# Binder mutations at a tryptophan-bearing site on a CENP-V/GFA domain protein

A tryptophan on a loop stands out at this site, beside strands that carry mostly hydrophobic side chains and a lysine. The target is a CENP-V/GFA domain-containing protein from Pseudomonadota, possibly a single domain of it, and the binder is a 77-residue minibinder. All structures and outcomes here are computed, and none has been tested in the laboratory.

Target sequence: MITGKCYCGAISYELQSAPVKSGICTCQDCQRLTGGTAWPFMAVLKEALLIHGTVKEFTRSAASGKHIHVGFCDTCGSTVFGRPERWPHLTIVGASSLDDKSLFYPEVQVWSSEAPEWMPFLSAVPQFDKDAS

Starting binder: LPFAKTERRMRDPEIQAELARLIAEIKAKGLYDSFNSATEAFNYIKSTRPELSDDDIGVLVILHFRDRLDNAPGDNI

Co-folded model of the target and the binder:
Amino acid sequence: MITGKCYCGAISYELQSAPVKSGICTCQDCQRLTGGTAWPFMAVLKEALLIHGTVKEFTRSAASGKHIHVGFCDTCGSTVFGRPERWPHLTIVGASSLDDKSLFYPEVQVWSSEAPEWMPFLSAVPQFDKDAS
Amino acid sequence: LPFAKTERRMRDPEIQAELARLIAEIKAKGLYDSFNSATEAFNYIKSTRPELSDDDIGVLVILHFRDRLDNAPGDNI
């Protein structure tokens, strides 16, 4: 059984089936919503995702005019999922919230054209196992 | 179903052959885009393929929606 939670633990979930598809989104909206340069995601069957706790939602429009309902924790601010109206049978869960992130197997990157130009630069800067100091 | 076991079964050649038959059937019937939930797809497959186990039908449901997602027009997950 695959489990995950928001930062504070007020929202937790169980995924009861394999994801339909897993990948990494580098679109500008995902960057702003999550505060990261990329959003690792799992497109899962909505009915295979059991959520505990209260998820607050807001609605955004995609460029096409279709809506996406974004679920987040209003205690700690973590974005947990997106629910695009185009795919009513799917919930798009952020893999950063998995308890065991080794269970994430991305197979695609979407919106690579919007990835920060410096994203590949990470291999060219000093790396530290912990804080630099 | 263990997550890793389900992923292996998704690549099983017999499951893939059944998926191909399912996709051809529902396209011919005009049903390819008609399921709006996993339950709807499950019930259809169960009623039309009663010899399949519930676990195999569950795998086919995932693969059907994957196929629909992979073949949709536009830039969407």

The binder's fourth helix lies across the target's Val20, Lys21 and Trp87, while its third helix meets the target's Leu45 and Glu47. Both ends of the binder chain also touch the target. Each mutant is made from, and compared with, the incumbent: the best design so far.

## Ala38 to Trp

Binder Ala38, in the third helix, rests against the target's Leu45 and hydrogen-bonds through its backbone to the target's Glu47. With tryptophan here, the mutant scores far below the incumbent. No reliable bound arrangement emerges, plausibly because an indole cannot fit where the helix comes so close to the target.

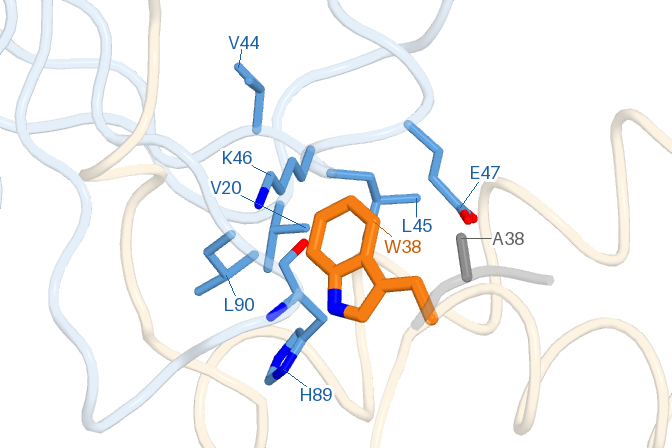
Ala38 to Trp is overlaid on the incumbent's pose near target Leu45, Glu47 and His89, with the old side chain gray, the new one orange and target residues blue. In every panel, a dashed line is a polar contact in that particular model; the discussion ignores those that don't recur across predictions.

## Phe65 to Asn

Phe65, in the binder's fourth helix, lies against the target's Val20, Leu45 and His89. Asparagine reduces predicted binding. It keeps those neighbours and adds a hydrogen bond to His89, as does binder Arg68, while binder Asn36 leaves the target's Pro88. A small amide probably covers the valine and leucine less well than a phenyl ring.

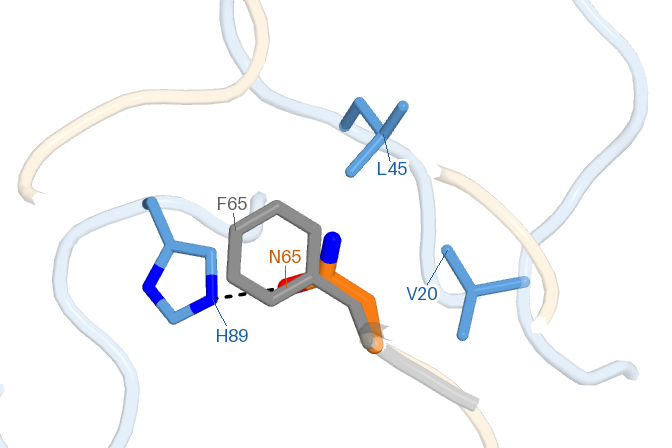
Phe65 to Asn is shown with target Val20, Leu45 and His89.

## Ile62 to Leu

Binder Ile62, a turn earlier in that helix, touches the target's Val20. The leucine mutant ranks far lower, and its placement on the target is uncertain. Moving a methyl branch may upset a close fit, but the contacts do not account for so large a loss.

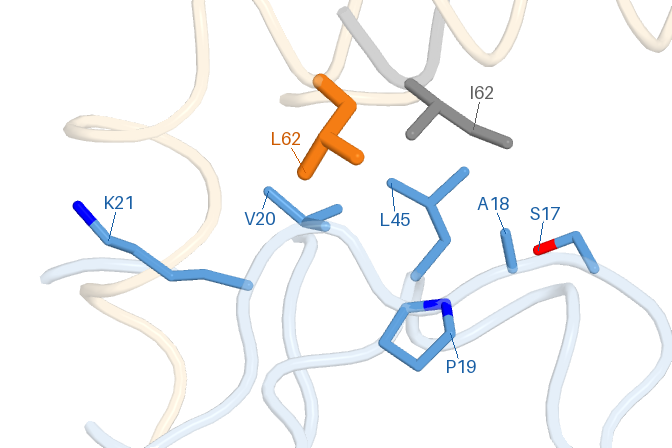
Ile62 to Leu is overlaid on the incumbent's pose beside target Ser17 through Lys21 and Leu45.

## Arg66 to Lys

From the fourth helix, binder Arg66 leans on the target's Val20, hydrogen-bonds to its backbone and forms a salt bridge with the target's Glu107. Predicted binding is much weaker with lysine, and the complex has no dependable pose. Charge alone seems insufficient: arginine's longer, forked side chain may be needed to reach both partners.

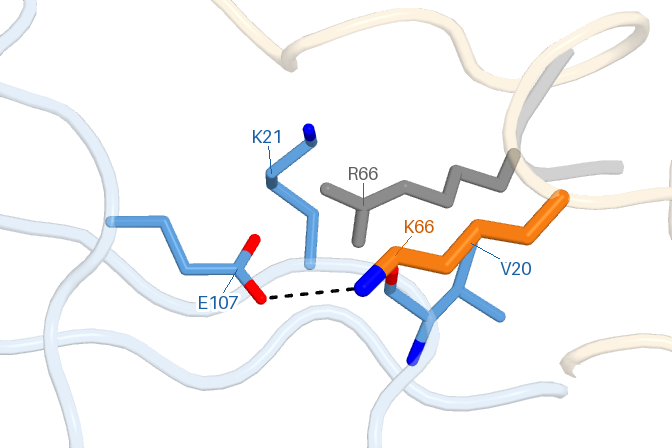
Arg66 to Lys appears with target Val20, Lys21 and Glu107.

## Arg66 to Ala

Alanine cuts back the same binder arginine, which links the target's Val20 and Glu107, to a methyl group. This mutant scores far below the incumbent. It too lacks a convincing bound structure, consistent with a side chain that can supply neither the hydrogen bond nor the salt bridge.

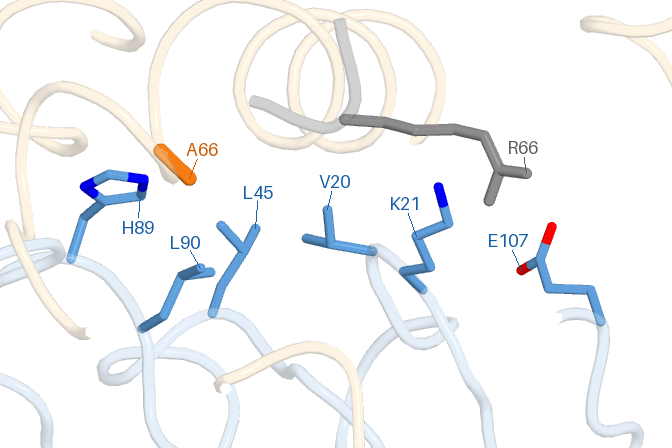
Arg66 to Ala is overlaid on the incumbent's pose among target residues including Val20, Lys21 and Glu107.

## Ala38 to Val

Valine adds two methyl groups to binder Ala38, which sits against the target's Leu45 and Glu47. The mutant ranks lower. It retains the Leu45 contact and backbone hydrogen bond and now presses on Glu47, but binder Asn36 loses the target's Pro88. Even modest bulk may nudge this part of the binder away.

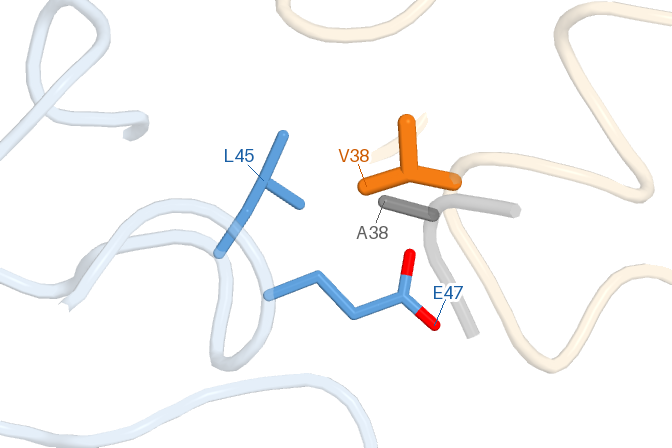
Ala38 to Val is drawn beside target Leu45 and Glu47.

## Leu69 to Lys

Binder Leu69, further along the fourth helix, nestles against the target's Lys21 and Trp87. Lysine sharply reduces predicted binding. The binder shifts, leaving the new side chain only grazing the target's Ala132. Binder Arg66 loses its hydrogen bond and salt bridge, and binder Asp70 loses its salt bridge to Lys21. A positive charge is probably unwelcome in a largely nonpolar spot beside another lysine.

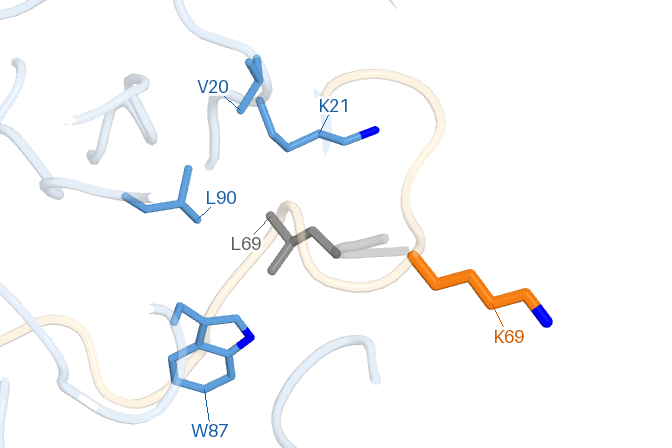
Leu69 to Lys is shown with target Val20, Lys21, Trp87 and Leu90.

## His64 to Phe

His64 belongs to the binder's fourth helix but has no consistent contact with the target. The phenylalanine mutant scores above the incumbent and takes its place. The new ring makes no lasting target contact either. Elsewhere, binder Pro2 gains the target's Ile2 and Leu103, binder Phe3 gains the target's Gln16, and binder Ile77 loses the target's Ile92. The benefit looks indirect, perhaps arising from packing within the binder.

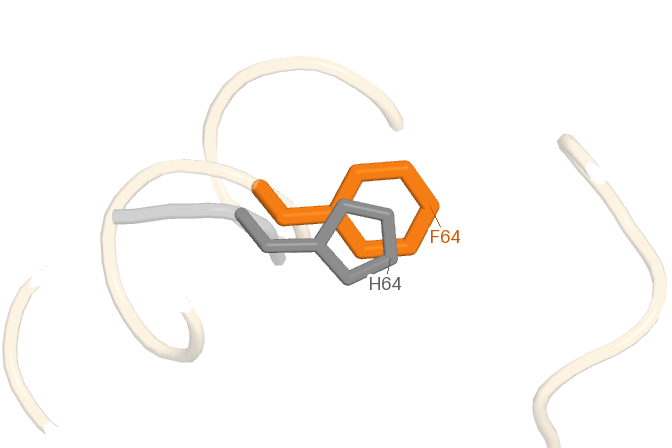
His64 to Phe is shown with no target residue near enough to draw.

## Ala38 to His

In the new incumbent, binder Ala38 still touches the target's Leu45 and makes its backbone hydrogen bond to the target's Glu47. Histidine here ranks far lower. Both interactions survive, so the contacts alone do not explain the drop. Together with valine and tryptophan, though, it suggests limited room, with rings tolerated least.

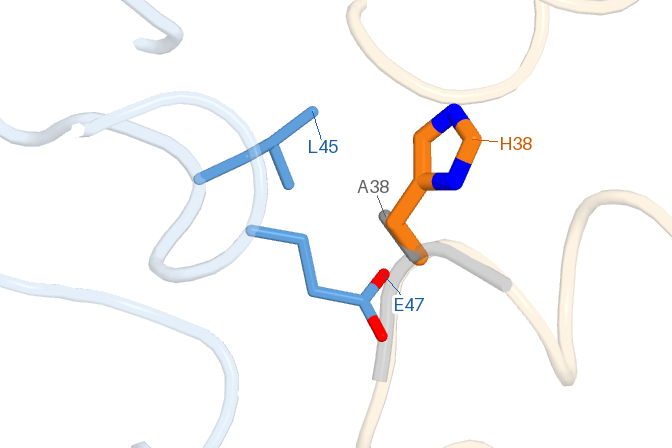
Ala38 to His appears next to target Leu45 and Glu47.

## Ala72 to Glu

Binder Ala72, in the loop after the fourth helix, touches the target's Trp87. With glutamate, predicted binding is essentially unchanged, and the incumbent stays. The new side chain only brushes the target's Arg86 and Trp87, forming no salt bridge. This position probably lies at a forgiving edge of the interface.

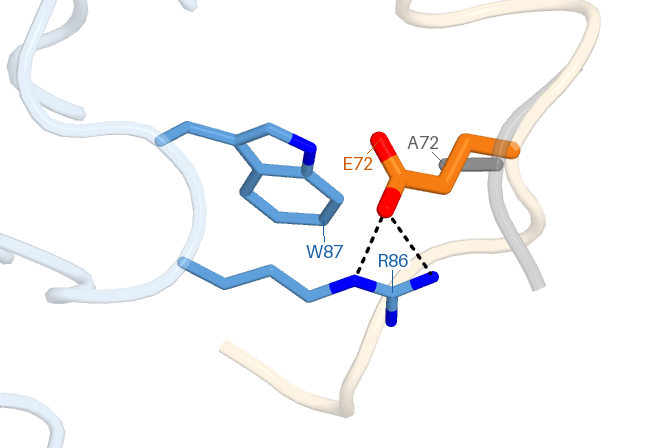
Ala72 to Glu is drawn with target Arg86 and Trp87.

## Leu69 to Trp

Binder Leu69 at this stage contacts the target's Lys21, Trp87 and Leu90. Tryptophan improves predicted binding, and this mutant, which also carries Phe64, becomes the incumbent. The indole keeps those partners and extends to the target's Phe41 and Ala43. Meanwhile, binder Asn76 trades the target's Cys27 and Asp29 for its Ala62. The broad ring likely fills hydrophobic space that leucine leaves open, without the charge that lysine brings.

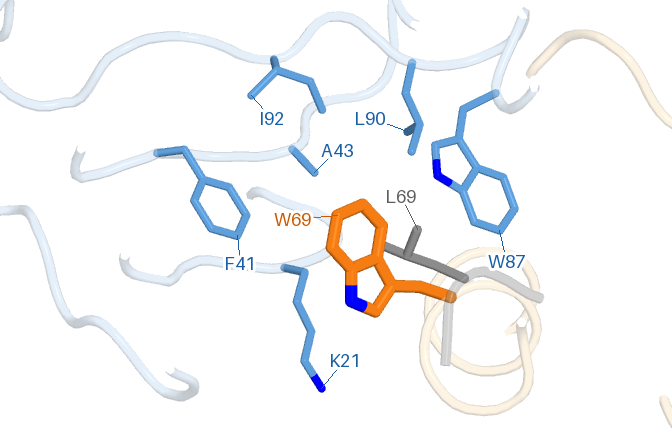
Leu69 to Trp is shown among target Lys21, Phe41, Ala43, Trp87, Leu90 and Ile92.

## Ile62 to Arg

Binder Ile62 now only skims the target's Ser17 through Val20 and Leu45. The arginine mutant scores below the incumbent. It lies against the target's Ala18 and hydrogen-bonds to the backbone of Ala18 and Pro19, to no net benefit. Since leucine also loses ground, isoleucine's particular shape may matter more than its light contacts suggest.

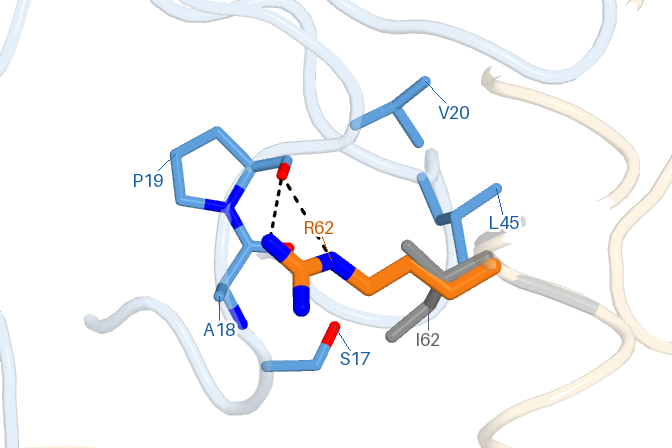
Ile62 to Arg appears beside target Ser17, Ala18, Pro19, Val20 and Leu45.

## Leu1 to Gln

Leu1, at the binder's N-terminus, makes only glancing contact with the target's Leu103. The glutamine mutant ranks about level with the incumbent, which is retained. Glutamine finds no regular partner on the target, suggesting that the leucine's contact contributes little.

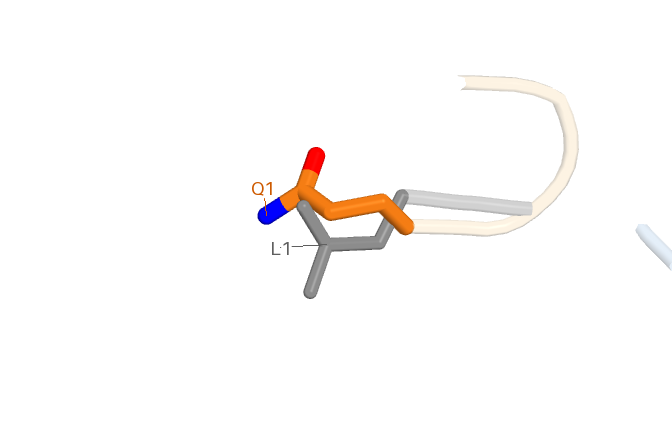
Leu1 to Gln is shown without target residues, as none lies close enough.

## Arg66 to Ile

In this incumbent, binder Arg66 holds the target's Val20 and Glu107 as before, while lying near the like charge of the target's Lys21. Isoleucine gives weaker predicted binding. It still rests on Val20 but forms neither the hydrogen bond nor the salt bridge. Any relief from repulsion apparently fails to repay their loss.

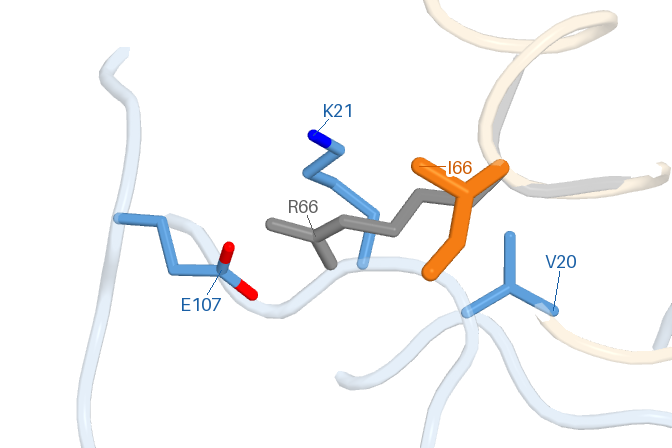
Arg66 to Ile is drawn with target Val20, Lys21 and Glu107.

## Arg66 to Leu

Leucine is another nonpolar replacement for the binder arginine that spans the target's Val20 and Glu107. It scores far below the incumbent, and no trustworthy pose results. The missing polar interactions are a likely cause, although it is unclear why leucine suffers more than isoleucine.

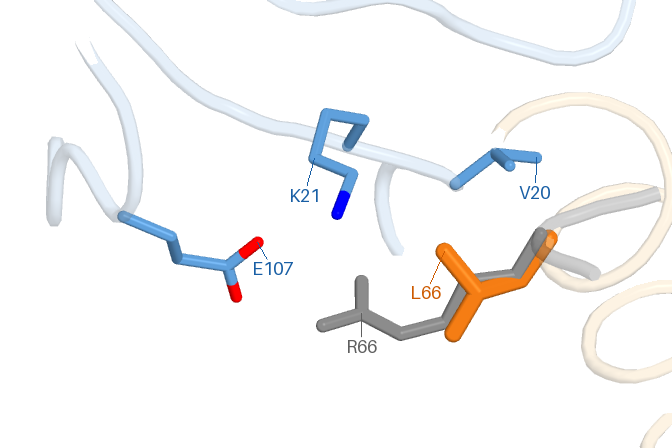
Arg66 to Leu is shown near target Val20, Lys21 and Glu107.

## Arg66 to Tyr

Tyrosine puts a ring and a hydroxyl in place of binder Arg66, the partner of the target's Val20 backbone and Glu107. Predicted binding is greatly reduced. Yet the tyrosine lies against the target's Val20, Lys21 and Glu107 and hydrogen-bonds to the latter two. These bonds seem a poor substitute for the salt bridge and backbone bond together, a pairing that none of the replacements is seen to reproduce.

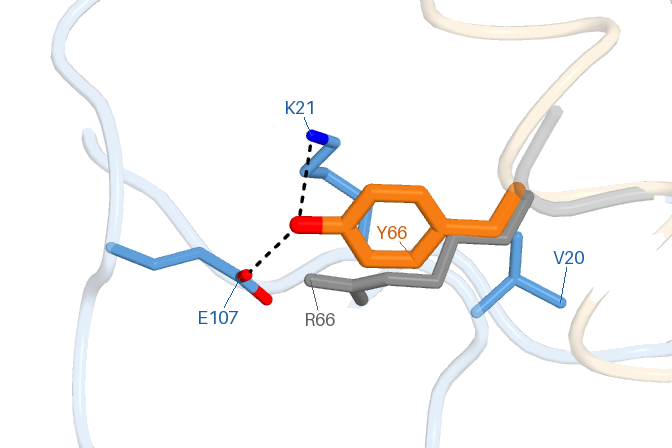
Arg66 to Tyr appears with target Val20, Lys21 and Glu107.

## Phe65 to Glu

Glutamate replaces the binder's Phe65 ring where it covers the target's Val20, Leu45 and His89. The mutant ranks lower than the incumbent. Like asparagine, it keeps those neighbours and hydrogen-bonds to His89. Both results suggest that nonpolar coverage is worth more here than that bond.

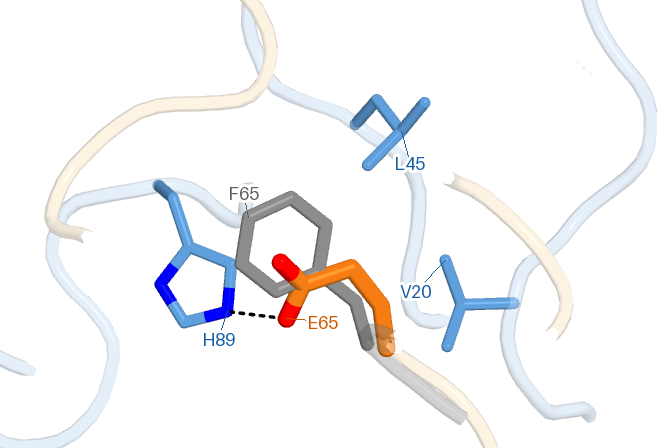
Phe65 to Glu is drawn against target Val20, Leu45 and His89.

## Phe3 to Tyr

Phe3, in the binder's N-terminal loop, rests on the target's Ile2, Gln16, Ser17 and Ala18. Predicted binding is weaker with tyrosine. The ring keeps Ile2 and Ala18 but exchanges Gln16 and Ser17 for the target's Pro19, and binder Pro2 loses the target's Ile2 and Leu103. The added hydroxyl probably reseats the ring and loosens its neighbour.

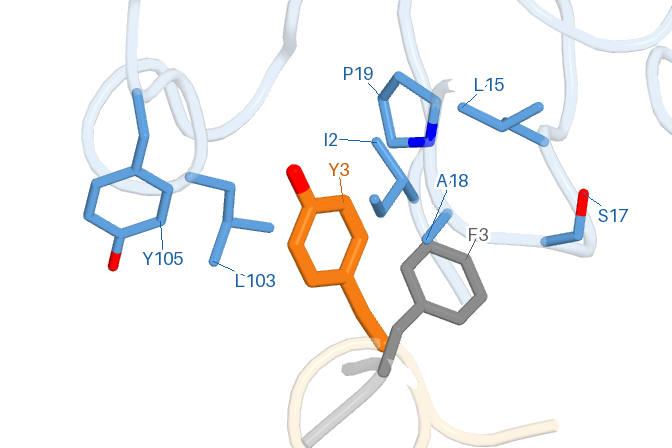
Phe3 to Tyr is shown among target residues including Ile2, Ser17, Ala18, Pro19 and Leu103.

## The resulting design

The best design carries His64 to Phe and Leu69 to Trp. It ranks far higher than the starting binder, and its interface is predicted with confidence.

Final binder: LPFAKTERRMRDPEIQAELARLIAEIKAKGLYDSFNSATEAFNYIKSTRPELSDDDIGVLVILFFRDRWDNAPGDNI

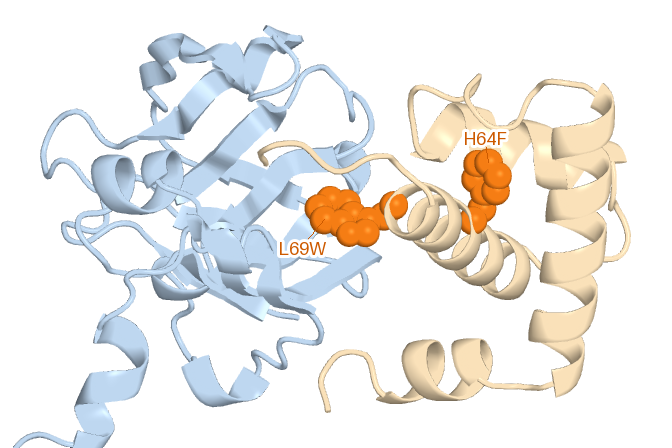
The whole final complex shows the target in pale blue, the binder in pale orange and the changed side chains, Phe64 and Trp69, as orange spheres.

## What this target wants from a binder

The predictions favor an interface centred on the binder's fourth helix. Binder position 69 does best with tryptophan, filling the space by the target's Lys21, Phe41, Ala43, Trp87 and Leu90. Position 65 prefers phenylalanine over the target's Val20, Leu45 and His89. Position 66 calls for arginine, joining the target's Val20 backbone to its Glu107, and even lysine is no substitute.

Around this core, the predictions favor alanine at binder position 38, isoleucine at 62, and phenylalanine at 3 and 64, the last apparently acting indirectly. Binder Thr39 hydrogen-bonds to the target's Glu47 and binder Asp70 pairs with the target's Lys21, though neither is tested by mutation. Binder positions 1 and 72 tolerate the polar replacements tried.

The modelled results argue against bulk at binder position 38, a positive charge at 69, polar side chains at 65 and a ring hydroxyl at 3. They also caution against assuming that a conservative mutation is safe, or that a new hydrogen bond makes up for the interactions it displaces.